# Side-chain replacements in a minibinder for ribosomal protein S18-alanine N-acetyltransferase

The target was ribosomal protein S18-alanine N-acetyltransferase from *Pygmaiobacter massiliensis*.

Target sequence: MPQKDKQPEELTFTPLAPEHIPVLAVLDKTAPDPWSEAEITAELQKPQTRCTVAIQNGVPVAFACFWREEEVADLATVTVDAAVRGQGIGKALLQHCIAALAAEGTERVLLEVRCSNTPALTLYERLGFCSLATRKNLYTDPREDGLLMQLTLNSAQKIN

Starting binder sequence: LIEEIKKIAVDYKKNGGSKESLREVRKELKKLIKEKLKDADEETILKYMEEADELDKEYESAGIKSKVMSYYLFYILQFLNKKGIKYR

In silico complex, binder last:
Amino acid sequence: MPQKDKQPEELTFTPLAPEHIPVLAVLDKTAPDPWSEAEITAELQKPQTRCTVAIQNGVPVAFACFWREEEVADLATVTVDAAVRGQGIGKALLQHCIAALAAEGTERVLLEVRCSNTPALTLYERLGFCSLATRKNLYTDPREDGLLMQLTLNSAQKIN
Amino acid sequence: LIEEIKKIAVDYKKNGGSKESLREVRKELKKLIKEKLKDADEETILKYMEEADELDKEYESAGIKSKVMSYYLFYILQFLNKKGIKYR
């Protein structure tokens, strides 16, 4: 007999589609540098873009977008609905995305994060990202330093 | 290379610094660095990194925020790391 209560693990991942965008823009409103509906929509048609949506119980609850150029992918944004944070959704989403990027031949994933964003820093470190540098005043509104981080896929010794 | 980076930074500011502009700047920076450095010897790569670091210190001393400069340094540092070249 299936459980009446399937919380919290009915989680699936799917490529970004137009029907997701209104909900994702609402989710992203609380982000320090939010993406508008128009900005998310613009990513649908860019060949370098890899955007994935996490669906929980039929509802978009998180998304991540990467900008890939050959063997390097930048994590452009990742947002998890505040209502469902702390359930490991962000980790699962990024693990899914990173596996897909690796399958395409991506060798490195790069990101930037506000120095004050401890939840994101903890997440990235647990995924194996390492800090490369601190950049003074990388962020505005509010002004803040950023950390530049890198994840090497499949081993650093293969690439020199 | 520095002059090309400065031109990219000027163009980015002219375009209002939108997220779409940033995506394209980051794409252009990755391509430019790869093109200039893929066949360069270690001495040349380190020279470019020193020039970039000096420009970054100049911007920092002047209080100038430059996302383009930040991403340029990020990508060249990543390229050094990829090549196994120690810088710091």

Every structure and binding outcome here came from prediction, and nothing was measured.

## Design 1: Arg23→Lys/Gln78→Leu/Lys82→Ala

In the starting binder, Arg23 on helix 2 formed a salt bridge with target Glu43 and lay against Lys46, Gln48 and Trp67. On helix 4, Gln78 touched target Arg108 and Leu110, and Lys82 paired with target Glu71.

The modelled interface deteriorated sharply, leaving no reliable pose. Losing arginine's broad guanidinium group and the charge at position 82 may have weakened both helices' hold, though the replacements were not separated.

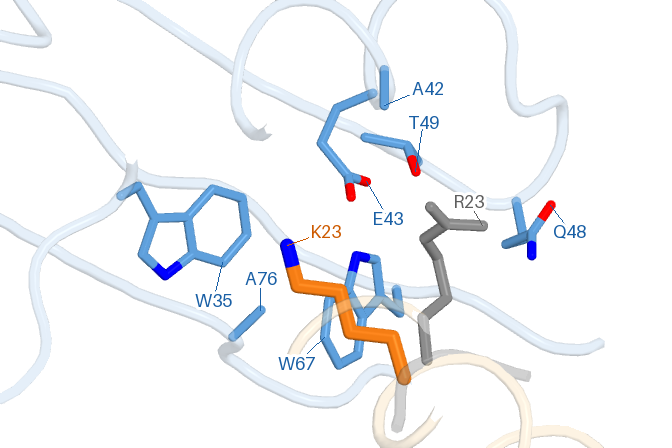
Arg23→Lys laid onto the earlier pose near target Glu43, Gln48 and Trp67, with the old side chain gray, the new one orange and target residues blue. The close-ups each come from a single predicted structure, whose polar contacts are dashed; only those that persist from model to model count as bonds in the text.

## Design 2: Gln78→Phe

The starting binder was still the current lead. Here an aromatic ring replaced the glutamine resting on target Arg108 and Leu110.

The modelled interface deteriorated. Phe78 kept those neighbours and reached target Val72, but binder Glu24 and Lys30 lost hydrogen bonds to target Gln48 and the Trp67 backbone. In this setting, fitting the ring may have disturbed helix 2.

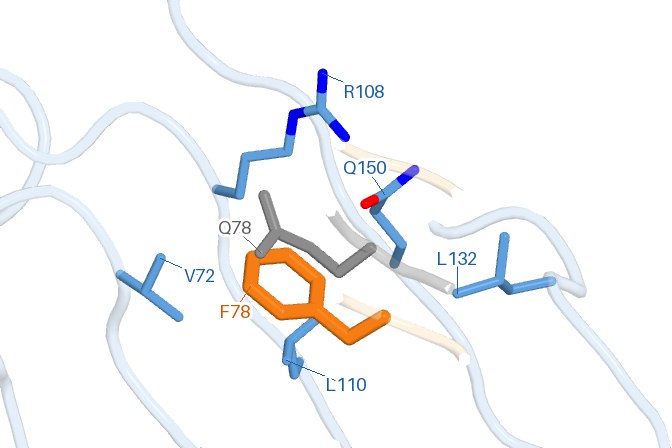
Gln78→Phe beside target Val72, Arg108 and Leu110.

## Design 3: Ser61→Gly

Binder Ser61, in the loop between helices 3 and 4, had no lasting contact with the target.

With glycine there, the modelled interface deteriorated. The pose shifted, Gly61 only grazed target Asn137 and Arg143, and helix 2 lost contacts with target Glu39, Lys46 and Gln48. Extra loop flexibility perhaps allowed movement without a compensating interaction.

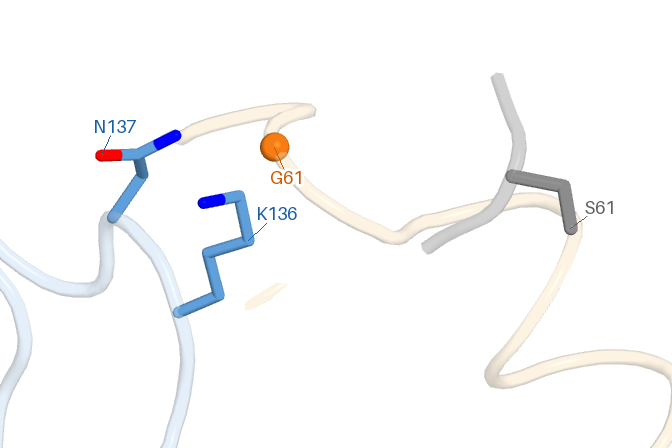
Ser61→Gly near target Lys136 and Asn137, with the old binder laid onto the new pose.

## Design 4: Lys19→Met/Lys82→Glu/Lys83→Glu

Binder Lys19 on helix 2 formed salt bridges with target Asp33 and Glu39, hydrogen-bonded to the Pro34 backbone and leaned on Trp35. Lys82 paired with target Glu71, while Lys83 had no regular partner.

A large deterioration of the modelled interface followed, and the binder could not be placed with confidence. Methionine cannot reproduce lysine's polar bonds, and Glu82 would face another carboxylate, so either could have contributed.

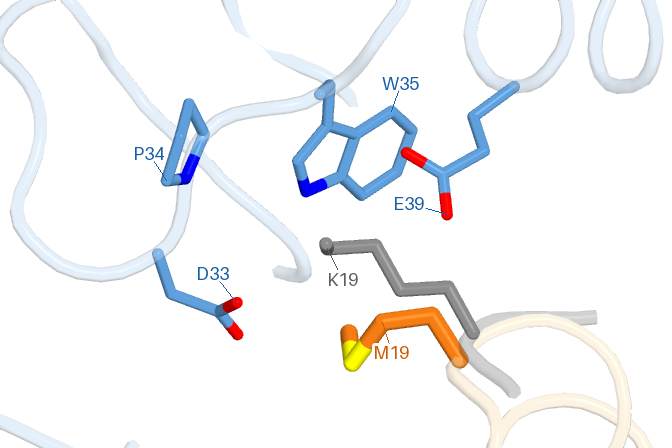
Lys19→Met laid onto the earlier pose, with target Asp33, Pro34, Trp35 and Glu39.

## Design 5: Lys31→Glu/Gln78→Leu/Asn81→Leu

Binder Lys31 paired with target Glu69, Gln78 lay on target Arg108 and Leu110, and Asn81 hydrogen-bonded to target Arg108 and Gln150.

The modelled interface deteriorated severely, with no dependable pose. Likely costs included repulsion between Glu31 and target Glu69, and leucine's inability to make the side-chain hydrogen bonds of Asn81.

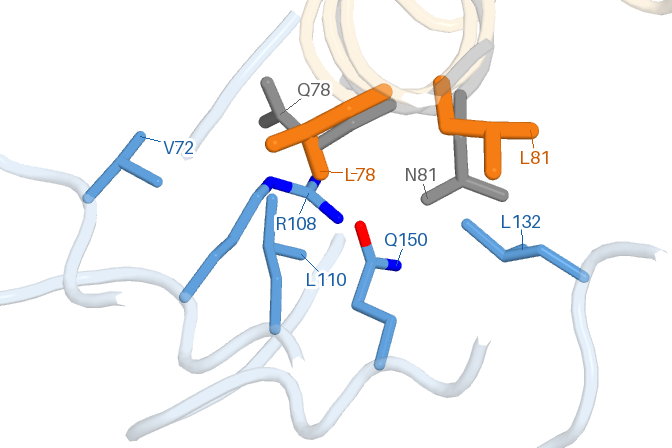
Gln78→Leu and Asn81→Leu laid onto the earlier pose near target Arg108, Leu110 and Gln150.

## Design 6: Arg23→Glu/Leu73→Tyr/Phe74→Tyr

Binder Arg23 paired with target Glu43, and Leu73 just brushed target Arg135. Phe74 on helix 4 covered a largely hydrophobic strand surface made of target Leu110, Leu111, Glu112, Leu132 and Leu148.

These replacements made the modelled interface deteriorate greatly, and its geometry became uncertain. Glu23 would turn an attraction into a repulsion, while the Tyr74 hydroxyl might have been buried without a partner.

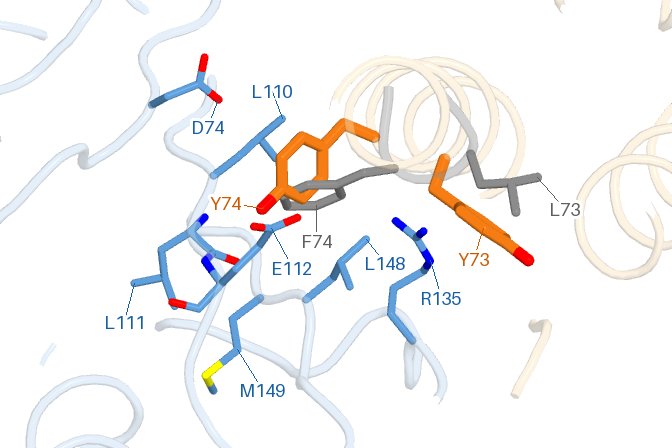
Phe74→Tyr and Leu73→Tyr near target Leu110, Glu112, Arg135 and Leu148.

## Design 7: Lys19→Arg/Phe74→Arg/Lys83→Arg

Arginine replaced binder Lys19, which bridged target Asp33 and Glu39, Phe74, which covered the target's leucines, and Lys83, which had no stable contact.

The modelled interface deteriorated steeply, and no trustworthy pose emerged. Burying a charge among leucines is costly, which made Arg74 a plausible cause, though not an isolated one.

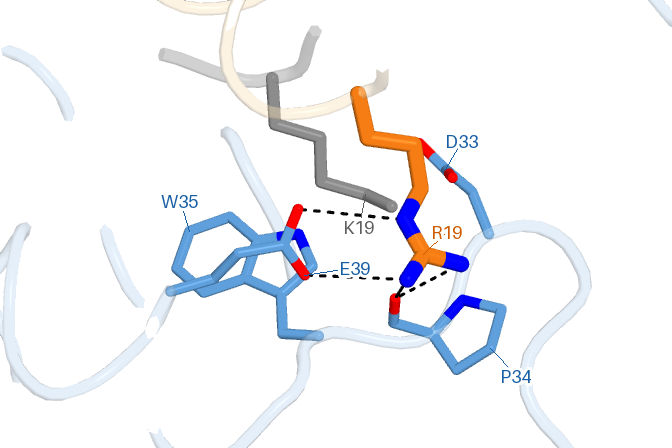
Lys19→Arg beside target Asp33, Pro34, Trp35 and Glu39.

## Design 8: Lys65→Gln

Binder Lys65, early in helix 4, rested against target Asn137.

Shortening and neutralising it made the modelled interface deteriorate. Gln65 found no consistent partner, and the pose moved. Binder Arg23 gained a hydrogen bond to target Thr49 but lost packing against Glu43 and Gln48, and binder Glu24 lost its bond to Gln48. The lysine may have helped set the binder's orientation.

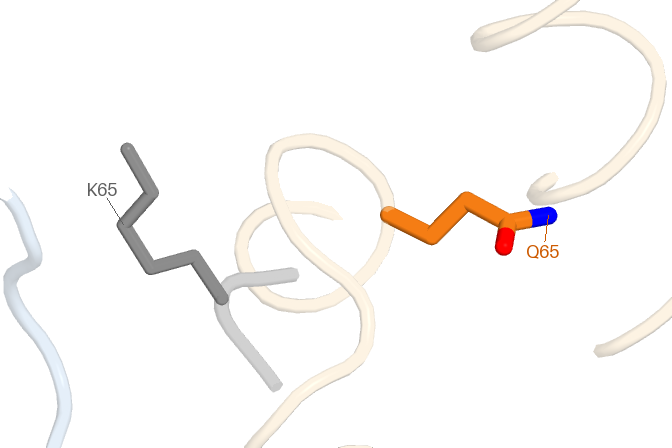
Lys65→Gln, with the old binder laid onto the new pose and no target residue close enough to draw.

## Design 9: Lys30→Glu/Tyr71→Ile/Leu73→Phe

Binder Lys30 paired with target Asp74, hydrogen-bonded to the Trp67 backbone and touched Glu69 and Val72. Tyr71 hydrogen-bonded to target Glu112, and Leu73 skimmed target Arg135.

Here the modelled interface deteriorated drastically, without a credible pose. Glu30 would add negative charge to an acidic patch, and Ile71 would offer target Glu112 no side-chain donor. Both were possible causes.

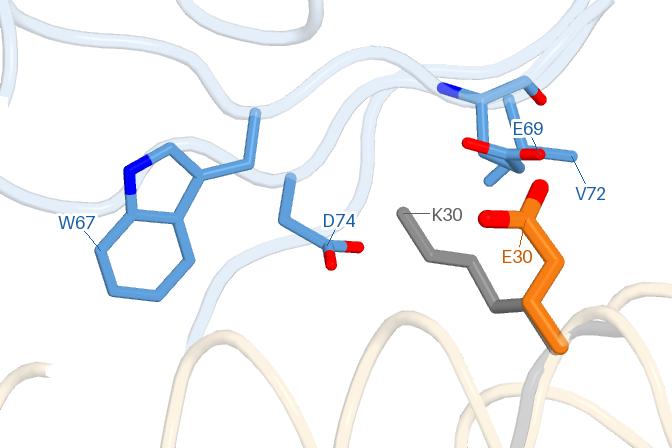
Lys30→Glu laid onto the earlier pose, with target Trp67, Glu69, Val72 and Asp74.

## Design 10: Ile76→Leu

Binder Ile76 on helix 4 made no persistent contact with the target.

The modelled interface improved, and this design became the current lead. Leu76 also stayed off the target, so contacts did not explain the gain. Leucine lacks isoleucine's β-branch and generally suits helices better, which may have steadied helix 4.

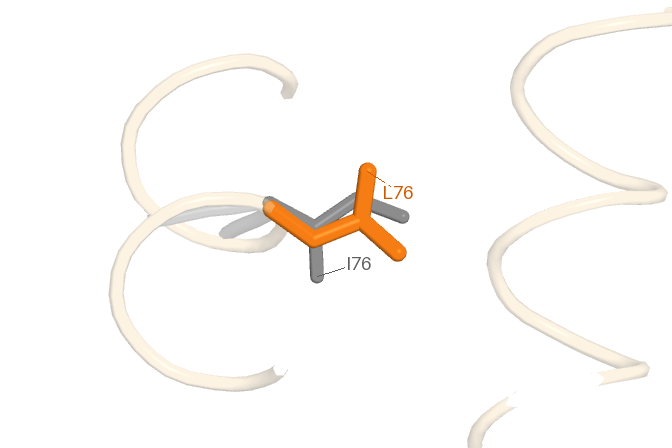
Ile76→Leu, with no target residue close enough to draw.

## Design 11: Tyr71→Arg

In the current lead, binder Tyr71 lay against target Glu112 and hydrogen-bonded to it.

The modelled interface deteriorated heavily, and the binder's position became unreliable. Arginine would seem to suit a glutamate partner, so the reason was unclear. One possibility was crowding of positive charge, since binder Arg26 and Lys30 already addressed the same acidic region.

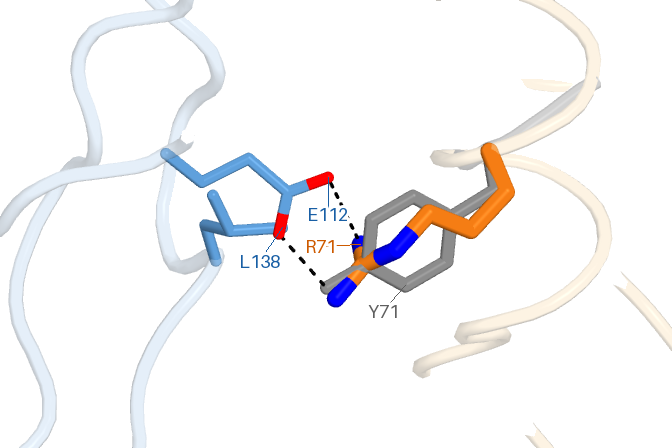
Tyr71→Arg near target Glu112 and Leu138.

## Design 12: Lys19→Phe/Lys27→Met/Phe74→Tyr

Binder Lys19 bridged target Asp33 and Glu39, and Lys27 touched target Glu69. In the current lead, Phe74 lay against target Glu112, Arg135, Leu138 and Leu148.

Again the modelled interface deteriorated sharply, yielding no convincing pose. Removing positive charges that faced acidic residues probably hurt. As in design 6, Tyr74 came with other replacements, so its own effect remained unknown.

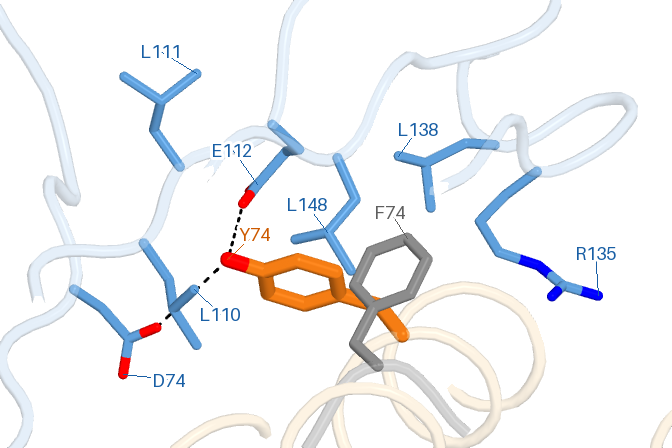
Phe74→Tyr among target Leu110, Glu112, Arg135, Leu138 and Leu148.

## Design 13: Lys30→Tyr/Tyr71→Arg/Gln78→Phe

Binder Lys30 paired with target Asp74 and bonded to the Trp67 backbone, Tyr71 bonded to target Glu112, and Gln78 rested on target Arg108 and Leu110.

The modelled interface improved, and these replacements joined Leu76 in the current lead. Tyr30 lay along target Glu69, Glu70 and Val72, hydrogen-bonding to Glu70 and Glu71. Arg71 formed salt bridges with target Asp74 and Glu112, and Phe78 settled against target Glu71, Val72 and Arg108. Binder Leu22 also reached target Trp67, although Lys34 lost its salt bridge to target Glu71.

Arg71 and Phe78 had each been unfavourable alone, so their value evidently depended on context. Removing Lys30 may have freed target Asp74 for Arg71, but no design tested that pair on its own.

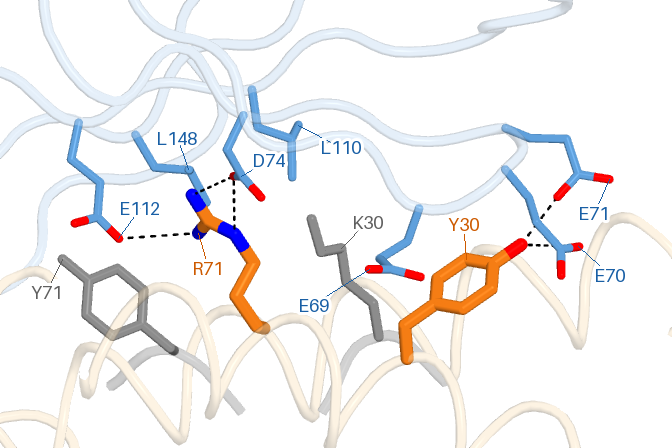
Lys30→Tyr and Tyr71→Arg with target Glu69, Glu70, Glu71, Asp74 and Glu112.

## Design 14: Asn15→Ser/Lys19→Arg/Phe74→Met

Binder Asn15 on helix 1 had no sustained target contact. Lys19 engaged target Glu39, Trp35 and the Pro34 backbone, while Phe74 now sat on target Val72, Arg108, Leu110 and Leu132.

Against the current lead, the modelled interface deteriorated. Ser15 stayed clear of the target, Arg19 paired with target Asp33 and Glu39, and Met74 touched target Leu110 and Leu148. Binder Arg26 lost its salt bridge to target Glu112, and Arg71 its packing on Leu110. Those losses may have outweighed the gains, but could not be traced to one replacement.

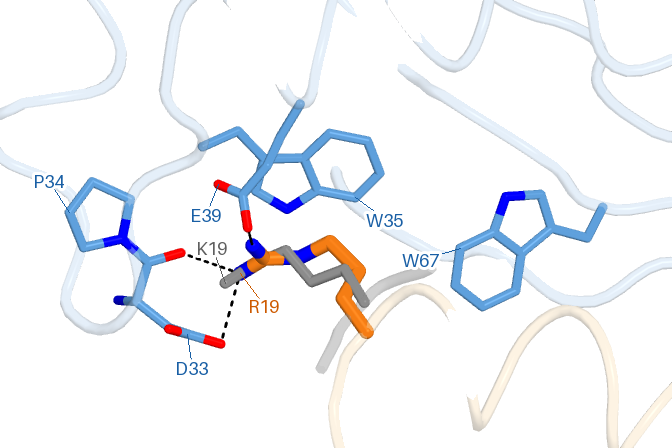
Lys19→Arg beside target Asp33, Pro34, Trp35 and Glu39.

## Design 15: Ser61→Gly/Phe74→Met/Leu77→Met

Binder Ser61 only grazed target Lys136, Phe74 covered target Val72, Arg108, Leu110 and Leu132, and Leu77 on helix 4 had no steady partner.

This combination improved the modelled interface and was carried forward as the current lead. Gly61 made a backbone-to-backbone hydrogen bond with target Lys136, which binder Glu60 also touched. Met74 fitted against target Leu110, Leu132 and Leu148, with Met77 brushing Leu132. Tyr30 gained a bond to the target Glu71 backbone, while Arg26 lost its pairing with target Glu112.

Glycine may have let the loop approach the target, and flexible methionine may have adapted to the leucines. Gly61 and Met74 had each appeared in a poorer design, so the credit belonged to the set.

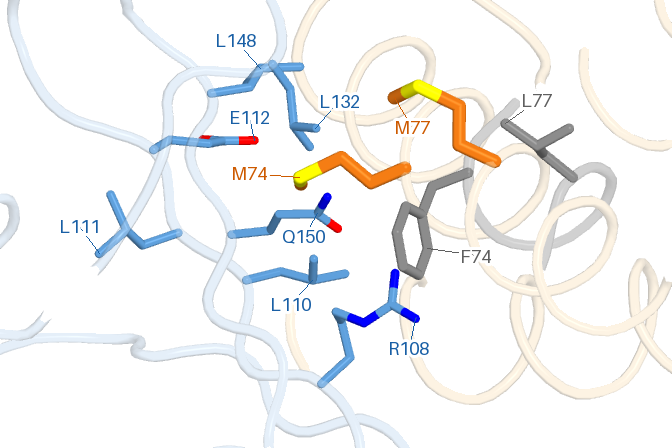
Phe74→Met and Leu77→Met near target Leu110, Leu132 and Leu148.

## Design 16: Ala9→Ile/Lys57→Glu/Asn81→Asp

Binder Ala9 on helix 1 and Lys57 on helix 3 had no lasting target contacts. Asn81 hydrogen-bonded to target Arg108.

The modelled interface deteriorated. Asp81 formed a salt bridge with target Arg108, Ile9 and Glu57 stayed off the target, and Tyr30 lost its bond to the target Glu71 backbone. An exposed salt bridge may add little over a hydrogen bond, and the other replacements could have affected the binder's fold.

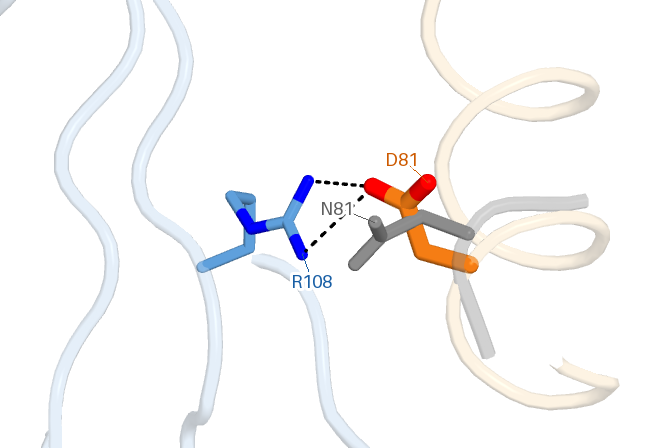
Asn81→Asp beside target Arg108.

## Design 17: Lys19→Arg

Binder Lys19 paired with target Glu39, leaned on Trp35 and hydrogen-bonded to the Pro34 backbone.

With this replacement alone, the modelled interface deteriorated. Arg19 kept those interactions and added a bond to the target Asp33 backbone, while Tyr30 lost its bond to the target Glu71 backbone. The local contacts did not explain the outcome, although the bulkier group may have nudged helix 2.

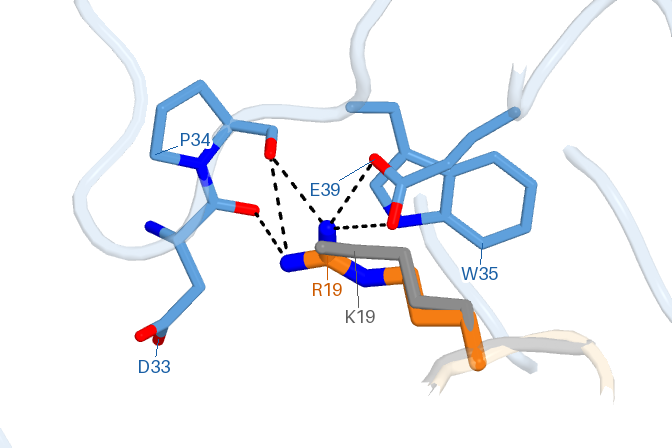
Lys19→Arg with target Asp33, Pro34, Trp35 and Glu39.

## The resulting binder

Design 15 was the best overall, carrying Lys30→Tyr/Ser61→Gly/Tyr71→Arg/Phe74→Met/Ile76→Leu/Leu77→Met/Gln78→Phe. Its modelled interface was confidently predicted and greatly improved over the start.

Final binder sequence: LIEEIKKIAVDYKKNGGSKESLREVRKELYKLIKEKLKDADEETILKYMEEADELDKEYEGAGIKSKVMSRYLMYLMFFLNKKGIKYR

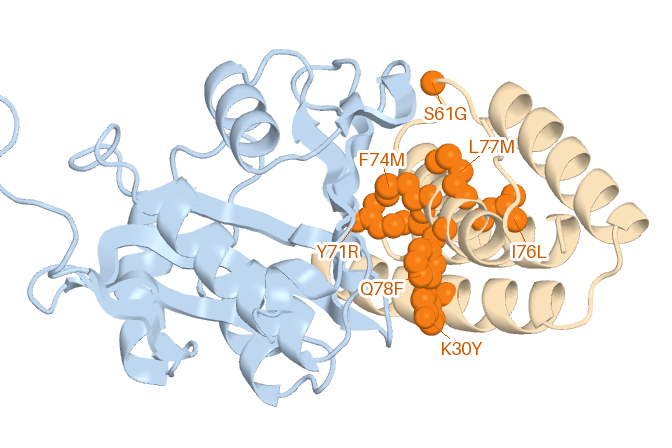
The final complex, with the target pale blue, the binder pale orange and side chains that differ from the start as orange spheres.

## What the predictions favoured

The predictions favoured positive side chains facing the target's acidic residues: binder Lys19 at Glu39, Arg23 at Glu43, Arg26 at Asp74, Lys34 at Glu70 and Lys82 at Glu71 and Glu107. Lysine was preferred to arginine at position 19. Arg71 served target Asp74 and Glu112, but was favourable only when introduced with Tyr30 and Phe78, whose rings lay against target Val72 and its neighbours.

The target's Leu110, Leu132 and Leu148 suited a nonpolar residue at binder position 74, with methionine favoured in combination with Gly61 and Met77. Around the edge, the best design placed the Gly61 backbone at target Lys136, Asp56 and Ser70 at target Arg135, and Asn81 at target Arg108. Leu76 helped without a direct contact, and Lys65 was preferred to glutamine.

The predictions argued against glutamate at binder positions 23, 30, 31 and 82, nonpolar residues at 19, and tyrosine or arginine at 74, although all were tested only in combinations. They also cautioned against judging a replacement by its added contacts, or by its behaviour in a single background.